A phenylalanine just past the end of a strand lay within reach of both antibody chains at this site on the target, a DUF982 domain-containing protein from the Rhizobium/Agrobacterium group. The binder was an antibody Fv. All structures and binding outcomes here were computed, and none came from an assay.

Target sequence: MSKTWDEPVIVGDHLFFSPHQASQFLRVYHANLERGRAHEAEGVLAAAIDGRVPPEVAREAFLQAVRLAQS

Starting design: VH: QVQLVQSGAEVKKPGSSVKVSCKASGGSIKNFPLSWVRQAPGQGLEWMGWIMLYFGETNYAQKFQGRVIITADESSNTAYMELNSLKSEDTAVYYCAKPAFDGSYTVNDNPDYGFDIWGQGTMVTVSS VL: DIVLTQTPLSLPVSLGDQASISCRSSQSLVTSRGNTYLHWYLQKPGQSPKLLIYKVSNRYSGVPDRFSGSGSGTDFTLKISRVEAEDLGVYFCSQPRFATQETFGAGTKLELK

Co-folded model of the target and the binder:
């Protein structure tokens, strides 16, 4: 089981508990995100999945990417 | 508002299996995690697991690993909980429940995340 | 595993009384972001549980203001300022940590003397 965040994130209609879920979302929905920010977030998410960074670091990277796309 | 309607009461013998359904309306079960919680007569609540259909993920409480299977069918908007190798201790009311959302299309990084919508419950009685 | 211990398990009251229910967690429920995830549910006889208070002190929609929650870290309290007949039932505290280890207290039955 992949690591989960202490607190979930909601983006649109979806609830995210983990870097793995966020990574799945980004691979499918790149068109709605700034390309550079999405790529950076995917790298941090992959590192969190691999245990190389804390999951909470990836949470912030994911939030940054999706907030820019929606504002 | 989302509503959750469960299948009817069941009487089962030890060693058999039960499959309880939970049909959603007013929202798609793809869009939110759906949890199963049970309550033995006169006792407290016990979380069993959830399914997140959008991600194709399930998560089970350790106590139920190997005995519970949670599935969902998007086309019928229905989730299922199957409990195998039933024992008398499995006699309980089984609930499906969903967490609270803001209902916003925006980003929410501080969700309230409590079970705000519950099914009516399904009584499963295991007796010889 | 996080264990939630509720006291008392049974709380006899008269209508109009103030009621106070305690929930103690075996571990801190404060997240790495500084939020505290402790919820309260009410289950009336013959009904499904209903969300009452979320994240320690926030009343869910439609919950009367006579209900209040407080606490920090490991010690939490639900108070009812003036008990009404509709408030009778079993109160559960809950922690939804990581959605992979959700637990409930054993419950406190609020009942008439």
């Amino acid at each position: 089981m992949s690591k989960t965040w202490d607190e979930p994130v909601i983006v649109g209609d979806h609830l995210f508990f983990s870097p793995h879920q966020a990574s799945q979302f980004l691979r499918v929905y790149h068109a709605n995100l700034e390309r550079g920010r999405a790529h950076e977030a995917e790298g941090v998410l992959a590192a969190a999945i691999d245990g190389r960074v804390p999951p909470e670091v990836a949470r912030e990277a994911f939030l940054q990417a999706v907030r820019l796309a929606q504002s | 508002q989302v509503q959750l309607v469960q299948s009817g009461a069941e009487v089962k013998k030890p060693g058999s299996s039960v499959k309880v359904s939970c049909k959603a309306s007013g929202g798609s079960i793809k869009n939110f995690p759906l949890s199963w919680v049970r309550q033995a007569p006169g006792q407290g609540l016990e979380w069993m697991g959830w399914i997140m259909l959008y991600f194709g993920e399930t998560n089970y409480a350790q106590k139920f690993q190997g005995r519970v299977i949670i599935t969902a069918d998007e086309s019928s908007n229905t989730a299922y909980m199957e409990l195998n190798s039933l024992k008398s201790e499995d006699t309980a009311v089984y609930y499906c429940a969903k967490p609270a959302f803001d209902g916003s299309y925006t980003v929410n990084d501080n969700p309230d995340y409590g079970f705000d919508i519950w099914g009516q419950g399904t009584m499963v009685t295991v007796s010889s | 595993d996080i264990v939630l211990t509720q006291t008392p398990l049974s709380l006899p009251v008269s209508l109009g009384d103030q009621a106070s229910i305690s929930c103690r967690s075996s571990q801190s429920l404060v997240t790495s972001r500084g939020n505290t995830y402790l919820h309260w549910y009410l289950q009336k006889p013959g009904q499904s549980p209903k969300l009452l208070i979320y994240k320690v002190s926030n009343r869910y929609s439609g919950v009367p203001d006579r209900f209040s929650g407080s606490g920090s870290g490991t010690d939490f309290t639900l108070k009812i300022s003036r008990v009404e007949a509709e408030d009778l039932g079993v109160y559960f505290c809950s922690q939804p940590r990581f959605a992979t280890q959700e637990t409930f207290g054993a419950g406190t039955k609020l009942e008439l003397k």

Binder residues carry HC (heavy chain) or LC (light chain), and residues without a prefix belong to the target. Numbering runs sequentially along each chain.

## Step 1

HC p.Pro33Leu + HC p.Tyr105Gly + HC p.Thr106Gly altered CDR-H1 and CDR-H3. The proline had rested on Leu15, the tyrosine had grazed Gly12 and Gln70, and the threonine had paired its backbone with Gly12.

When these replacements entered the starting design, predicted binding improved, and the variant became the running best. HC Leu33 met Phe17, HC Gly106 kept the backbone bond, and HC Val107 gained Val11. The glycines may have helped the loop settle.

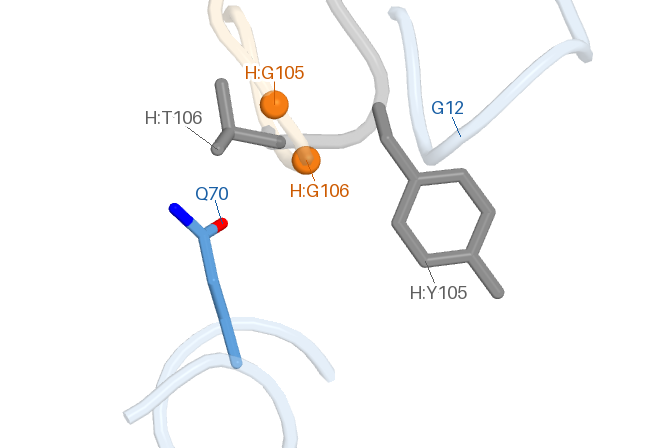
HC p.Thr106Gly + HC p.Tyr105Gly near Gly12 and Gln70, with old side chains gray, new ones orange and target residues blue. In every panel, a dashed line is a polar contact in that particular model; the discussion ignores those that don't recur across predictions.

## Step 2

HC p.Tyr54Phe + HC p.Phe101Gly + HC p.Asn108Ser trimmed CDR-H2 and CDR-H3. The tyrosine had touched His14 and Phe25, the phenylalanine had touched Ile10 and Asp13, and the asparagine had paired backbones with Ile10.

Following these replacements, the binder was predicted to bind more strongly, and all were carried forward. HC Phe54 additionally reached the helix residues Val28 and Tyr29, HC Ser108 preserved the pairing, and HC Lys98 formed a salt bridge with Asp13. Losing the hydroxyl plausibly suited the largely nonpolar helix patch, though its share was not isolated.

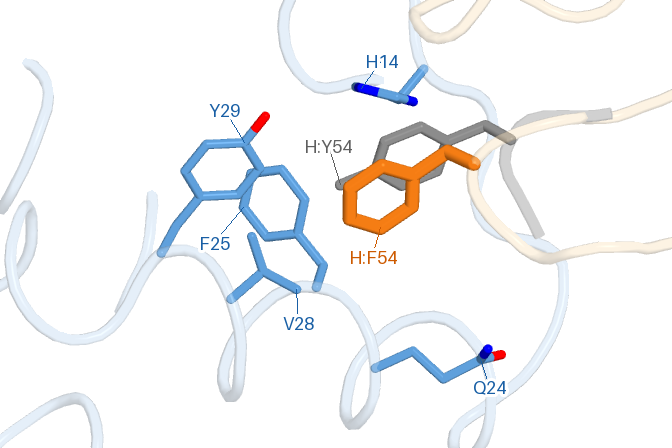
HC p.Tyr54Phe among His14, Gln24, Phe25, Val28 and Tyr29.

## Step 3

HC p.Ala100Phe + HC p.Gly106Ile + HC p.Asp109Tyr added bulk to CDR-H3. The alanine had brushed Ile10 and Leu15, and the glycine had bonded to Gly12. The aspartate had made a salt bridge with Arg67, touched Leu63 and hydrogen-bonded through its backbone to Arg59.

Predicted binding after these replacements: greatly reduced, so none was kept. HC Tyr109 lay against Leu63 and Arg67 without those polar bonds, HC Ile106 lost the Gly12 bond, and HC Phe100 found no steady partner. Added bulk apparently could not make up for charge and backbone pairing.

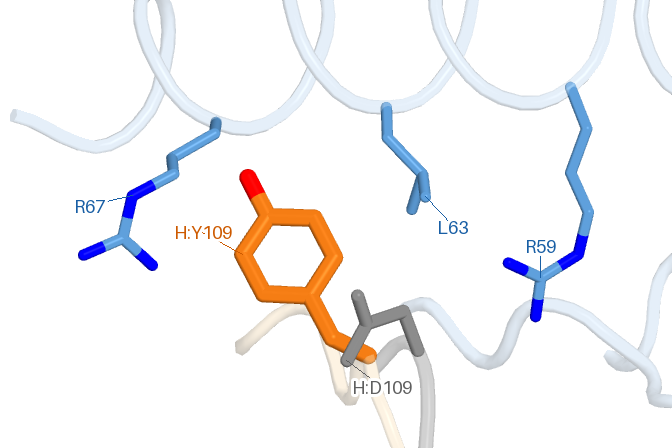
HC p.Asp109Tyr beside Arg59, Leu63 and Arg67.

## Step 4

HC p.Phe55Tyr + HC p.Asp109Gly + LC p.Phe98Leu changed the Arg67 partner and two rings. The CDR-H2 ring had contacted Phe16, Gln21 and Gln24, and the CDR-L3 ring Thr4 and Phe17.

Expected effect on affinity: strongly detrimental, and the running best stood. The variant could not be placed reliably, leaving its contacts unknown. Removal of the salt-bridging carboxylate was one plausible cause.

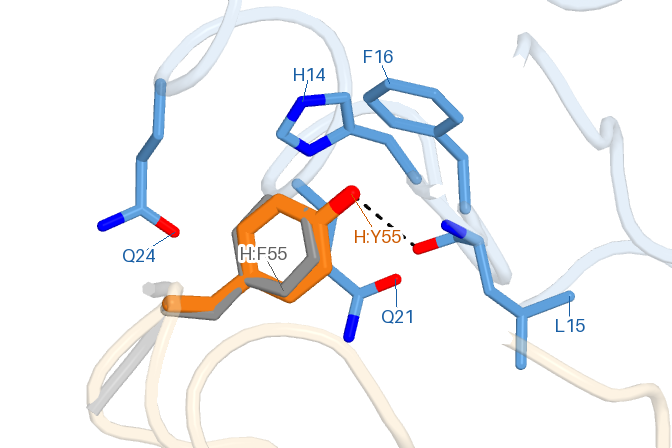
HC p.Phe55Tyr near Phe16, Gln21 and Gln24.

## Step 5

LC p.Thr31Lys + LC p.Arg33Gln + LC p.Phe98Leu faced the target's N-terminal region. In CDR-L1, the threonine had hydrogen-bonded to Glu7 and the arginine had formed a salt bridge with it. The phenylalanine had touched Thr4 and Phe17.

With these introduced, the computed verdict for binding was impairment, and they were dropped. LC Lys31 touched Asp6 and Glu7 without a hydrogen bond, LC Gln33 bonded to Glu7 only through its backbone, and LC Leu98 kept just Phe17. A nearby lysine seemed a poor substitute for a well-placed arginine.

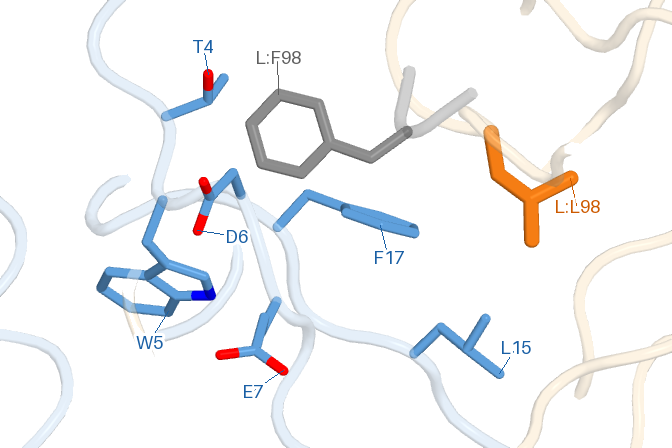
LC p.Phe98Leu near Thr4, Glu7, Leu15 and Phe17.

## Step 6

HC p.Asn31Gln + HC p.Val107Leu + HC p.Asp109Leu involved CDR-H1 and CDR-H3. The asparagine had hydrogen-bonded to His14, the valine had nestled among Val11, Val66, Arg67 and Gln70, and the aspartate had paired with Arg67.

When these entered the running best, modelled binding weakened sharply, and they were discarded. No dependable complex emerged. Lost charge pairing or crowding at the valine's site could have contributed.

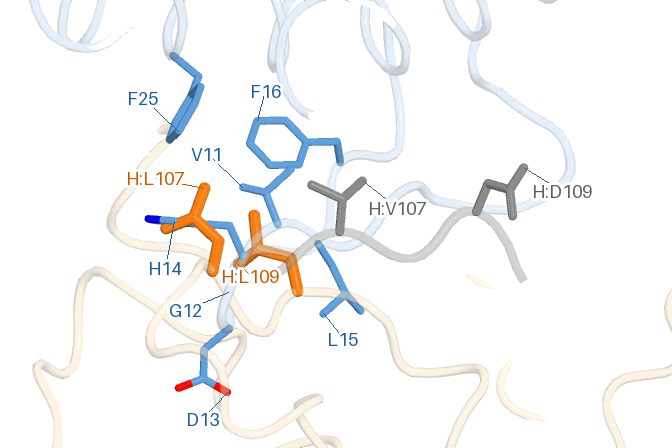
HC p.Val107Leu + HC p.Asp109Leu, with the variant overlaid on the earlier pose and Val11 through Phe16 and Phe25 drawn.

## Step 7

HC p.Met52Trp + HC p.Val107Trp + HC p.Ser108Ala brought in two indoles. The methionine had touched Phe17, the valine had sat between Val11 and the C-terminal helix, and the serine had paired backbones with Ile10.

Following these replacements, the binder was predicted to bind far more weakly and was set aside. Its placement was too uncertain to read contacts, but the tryptophans may have been too large.

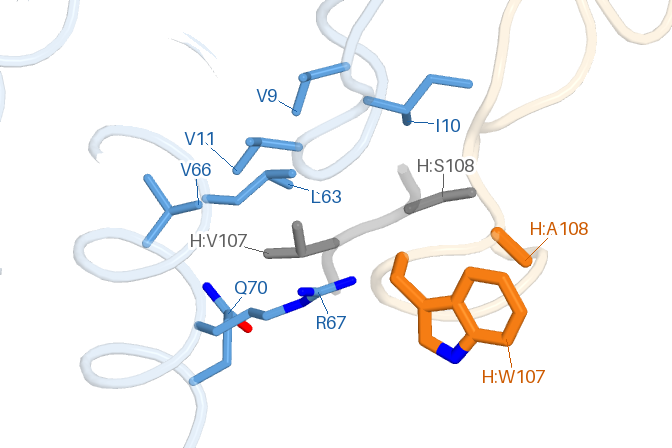
HC p.Val107Trp + HC p.Ser108Ala overlaid on the earlier pose, near Ile10, Val11, Val66 and Arg67.

## Step 8

HC p.Phe32Leu + HC p.Leu33Tyr + HC p.Asp109Thr changed two CDR-H1 neighbours and the Arg67 partner. The phenylalanine had leaned on Asp13, while the leucine had skimmed Asp13, Leu15 and Phe17.

Predicted binding afterwards: much reduced, leaving the running best in place. The binder shifted, with HC Tyr33 hydrogen-bonding to Gln21, HC Thr109 merely grazing Leu15 and HC Leu32 disengaged. The salt bridges to Arg67 and Asp13 disappeared, which the new bond probably could not offset.

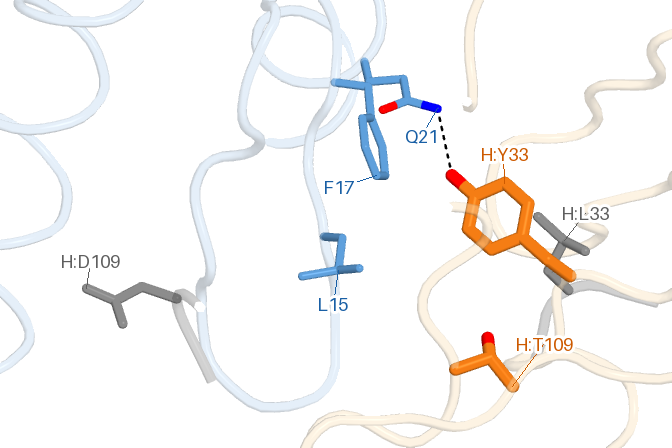
HC p.Asp109Thr + HC p.Leu33Tyr near Leu15, Phe17 and Gln21, with the old binder overlaid on the new pose.

## Step 9

HC p.Lys30Arg + HC p.Phe54Ser + LC p.Ser32Lys spanned both chains. The lysine had grazed His14, the ring had covered His14, Phe25, Val28 and Tyr29, and the serine had bonded to Asp6 by side chain and backbone.

Expected effect on affinity: heavily detrimental, so nothing was retained. HC Ser54 offered only a hydrogen bond to His14, LC Lys32 lost the side-chain bond to Asp6, and HC Arg30 remained peripheral. Uncovering the hydrophobic patch was a likely cost.

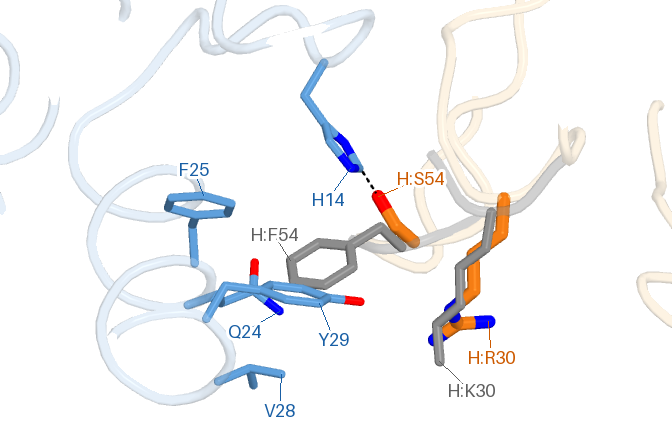
HC p.Phe54Ser + HC p.Lys30Arg near His14, Phe25, Val28 and Tyr29.

## Step 10

HC p.Phe55Tyr + HC p.Gly106Asp + LC p.Phe98Tyr added polar groups. HC Phe55 had contacted Phe16, Gln21 and Gln24, the glycine had bonded to Gly12, and LC Phe98 had touched Thr4 and Phe17.

The modelled verdict for binding was impairment, and the set was rejected. HC Tyr55 kept its neighbours but lost a backbone bond to Gln24, LC Tyr98 had no lasting contact, and HC Asp106 still bonded to Gly12. The extra polarity may have unsettled the fit, although no single cause was isolated.

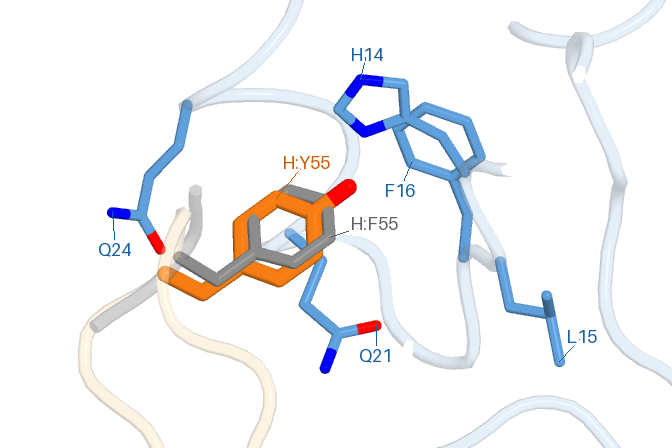
HC p.Phe55Tyr with His14, Leu15, Phe16, Gln21 and Gln24.

## Step 11

HC p.Phe55Tyr + HC p.Glu57Tyr + LC p.Ser32Asn altered the ring beside Phe16 and two hydrogen-bonding residues. The CDR-H2 glutamate had bonded to Gln21, and the serine to Asp6.

When these were introduced, predicted binding fell steeply, and the running best was retained. No trustworthy arrangement was found, so crowding by two tyrosines near Gln21 remained a conjecture.

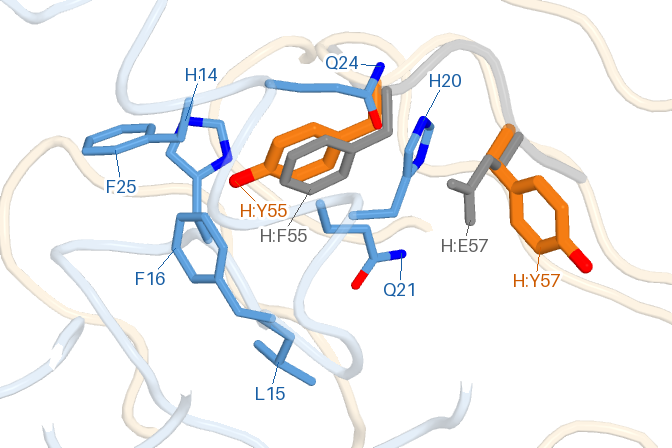
HC p.Phe55Tyr + HC p.Glu57Tyr overlaid on the earlier pose, near Phe16, His20, Gln21 and Gln24.

## Step 12

HC p.Gly105Arg + LC p.Ser32Asp + LC p.Phe98Tyr added two charges and a ring hydroxyl. The glycine had skirted Gly12 and Gln70, the serine had bonded to Asp6, and the ring had touched Thr4 and Phe17.

Following these replacements, the binder was expected to bind about as strongly as before, and they were not adopted. HC Arg105 just brushed Gln70, and LC Tyr98 touched Phe17. LC Asp32 kept the backbone bond to Asp6 despite like charges on Asp6 and Glu56. The contacts did not explain why that repulsion was tolerated.

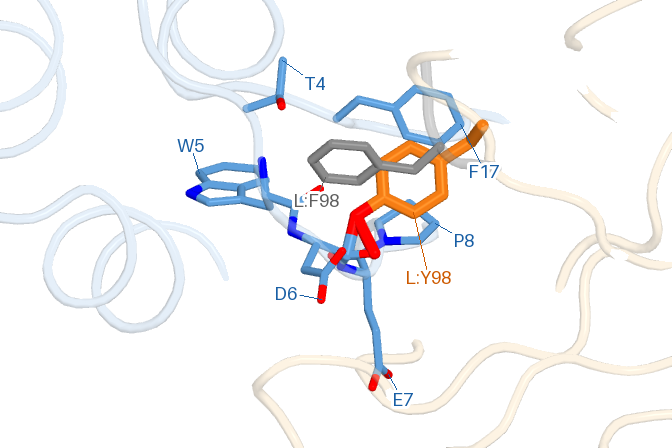
LC p.Phe98Tyr near Thr4, Glu7, Pro8 and Phe17.

## Step 13

HC p.Asp102Thr + HC p.Tyr113Leu + LC p.Val30Leu altered CDR-H3 and CDR-L1. The aspartate had paired backbones with Gly12, the tyrosine had rested on Pro8 and Leu15, and the valine had made no steady contact.

Predicted binding after these replacements: improved, giving a new running best. HC Thr102 kept the pairing, added a side-chain bond to the Gly12 backbone and touched Ile10. HC Leu113 retained Pro8, and LC Leu30 stayed off the target. HC Trp50 regained Phe17 and LC Phe98 reached Leu15, though the Asp13 salt bridge went. Threonine's hydroxyl and methyl plausibly suited exposed backbone beside a nonpolar side chain.

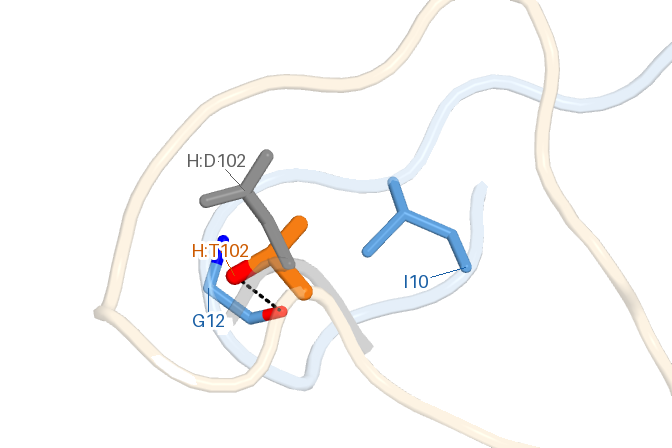
HC p.Asp102Thr beside Ile10 and Gly12.

## Step 14

HC p.Met52Gln + HC p.Leu53Asp + LC p.Tyr60Glu made CDR-H2 and CDR-L2 more polar. Only the methionine had steadily touched the target, at Phe17.

Computed effect on affinity: detrimental, and the set was dropped. HC Gln52 left Phe17 for Leu15 and bonded to its backbone, while neither acid engaged. HC Thr102 lost its Gly12 bonds, suggesting that the disturbance spread to CDR-H3.

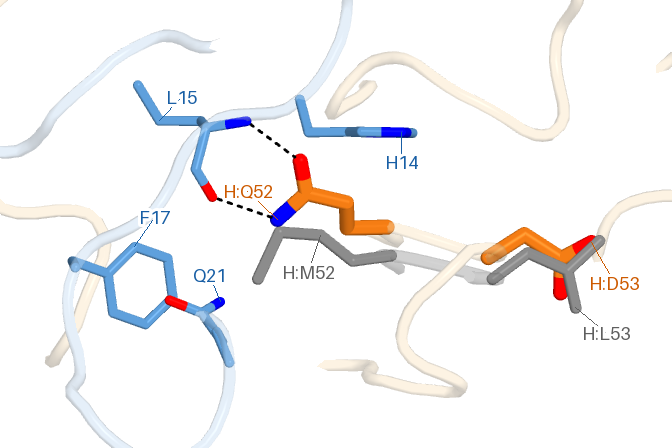
HC p.Met52Gln + HC p.Leu53Asp near His14, Leu15, Phe17 and Gln21.

## Step 15

HC p.Phe32Leu + HC p.Phe54Leu + LC p.Thr31Tyr removed two rings and added one. HC Phe32 had grazed Asp13, HC Phe54 had filled the patch around Phe25, and the threonine had bonded to Glu7.

With these introduced, the predicted verdict was severe impairment, and none went forward. HC Leu54 kept His14 and Tyr29 but missed Phe25 and Val28, HC Leu32 made no steady contact, and LC Tyr31 lost the hydrogen bond. Leucine probably lacked the breadth to span the helix patch.

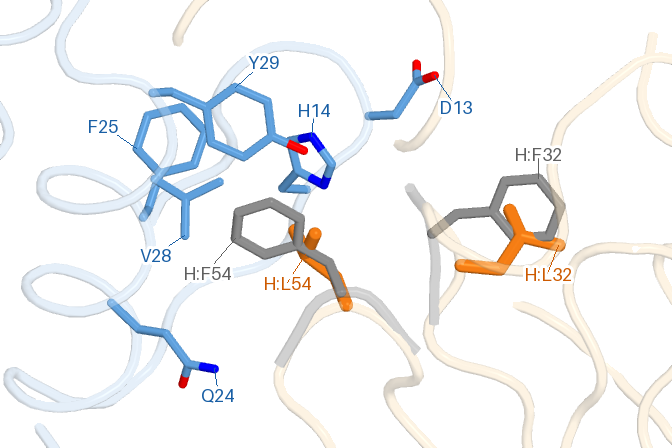
HC p.Phe54Leu + HC p.Phe32Leu near Asp13, His14, Phe25, Val28 and Tyr29.

## Step 16

HC p.Met52Gln + HC p.Thr102Ile + LC p.Ala99Pro affected three loops. The methionine had touched Phe17, the threonine Ile10 and Gly12, and the CDR-L3 alanine Thr4 and Phe17.

When these entered the running best, modelled binding weakened, and they were discarded. HC Gln52 again moved to Leu15, and LC Pro99 kept the alanine's partners. HC Ile102 gained a backbone bond to Asp13 but lacked the hydroxyl for Gly12. That loss, or the lost methionine contact, may have been responsible.

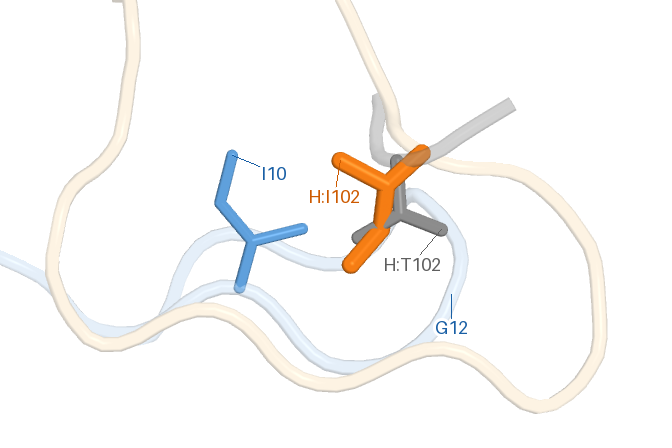
HC p.Thr102Ile beside Ile10 and Gly12.

## Step 17

HC p.Phe55Leu + HC p.Gly101Ser + LC p.Gly34Asp replaced the ring against Phe16, Gln21 and Gln24, along with two glycines. HC Gly101 had lightly touched Ile10, Gly12 and Asp13, and LC Gly34 had brushed Glu7.

Following these replacements, the binder was predicted to bind much more weakly, and the running best stood. HC Leu55 lost Phe16, and HC Phe54 took up that contact while leaving Phe25 and Val28. HC Ser101 bonded to Asp13, and LC Asp34 had no steady partner. The adjacent rings may have held each other in position.

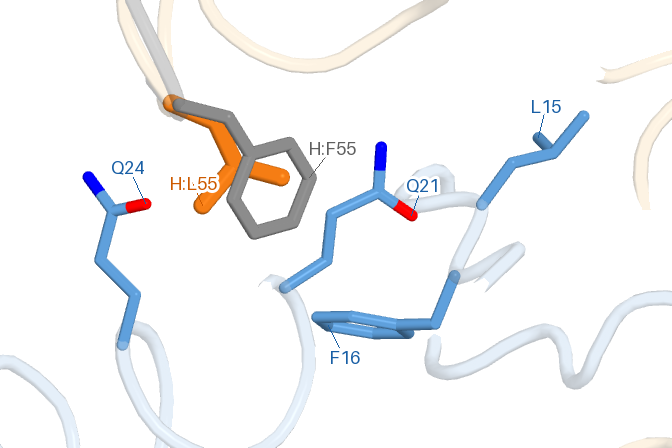
HC p.Phe55Leu near Leu15, Phe16, Gln21 and Gln24.

## The final design

The overall best combined the replacements of steps 1, 2 and 13. It was predicted to bind far better than the start, with a confidently modelled interface.

Final sequence: VH: QVQLVQSGAEVKKPGSSVKVSCKASGGSIKNFLLSWVRQAPGQGLEWMGWIMLFFGETNYAQKFQGRVIITADESSNTAYMELNSLKSEDTAVYYCAKPAGTGSGGVSDNPDLGFDIWGQGTMVTVSS VL: DIVLTQTPLSLPVSLGDQASISCRSSQSLLTSRGNTYLHWYLQKPGQSPKLLIYKVSNRYSGVPDRFSGSGSGTDFTLKISRVEAEDLGVYFCSQPRFATQETFGAGTKLELK

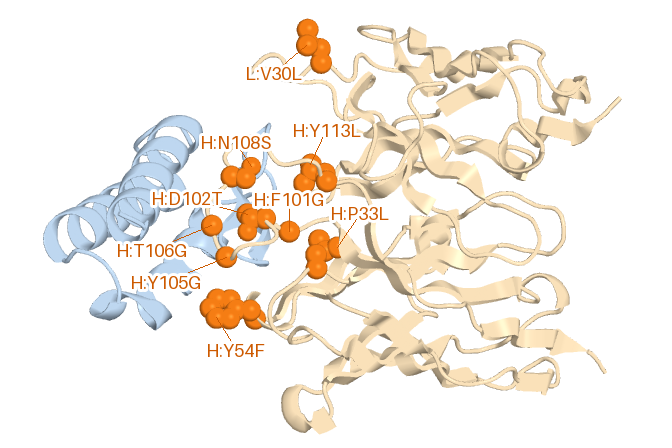
The whole final complex, with the target pale blue, the binder pale orange and side chains that differ from the start as orange spheres.

Because replacements always came in groups, preferences at single positions remained inferences. In CDR-H3, the predictions favored backbone pairing with Ile10 and Gly12 through HC Thr102, HC Gly106 and HC Ser108, with glycines at HC 101 and HC 105. Against the C-terminal helix they favored compact HC Val107 and acidic HC Asp109, the partner of Arg67. Every set that replaced either fared far worse.

In CDR-H2 they favored phenylalanines at HC 54 and HC 55 over Phe25, Val28 and Phe16, flexible nonpolar HC Met52 on Phe17, and HC Glu57 bonding to Gln21. At acidic Glu7 they favored the hydroxyl of LC Thr31 and the charge of LC Arg33. They disfavored sets that shrank either CDR-H2 ring, added a hydroxyl at HC 55, made HC 52 polar or bulky, enlarged HC 107 or removed the charge at HC 109.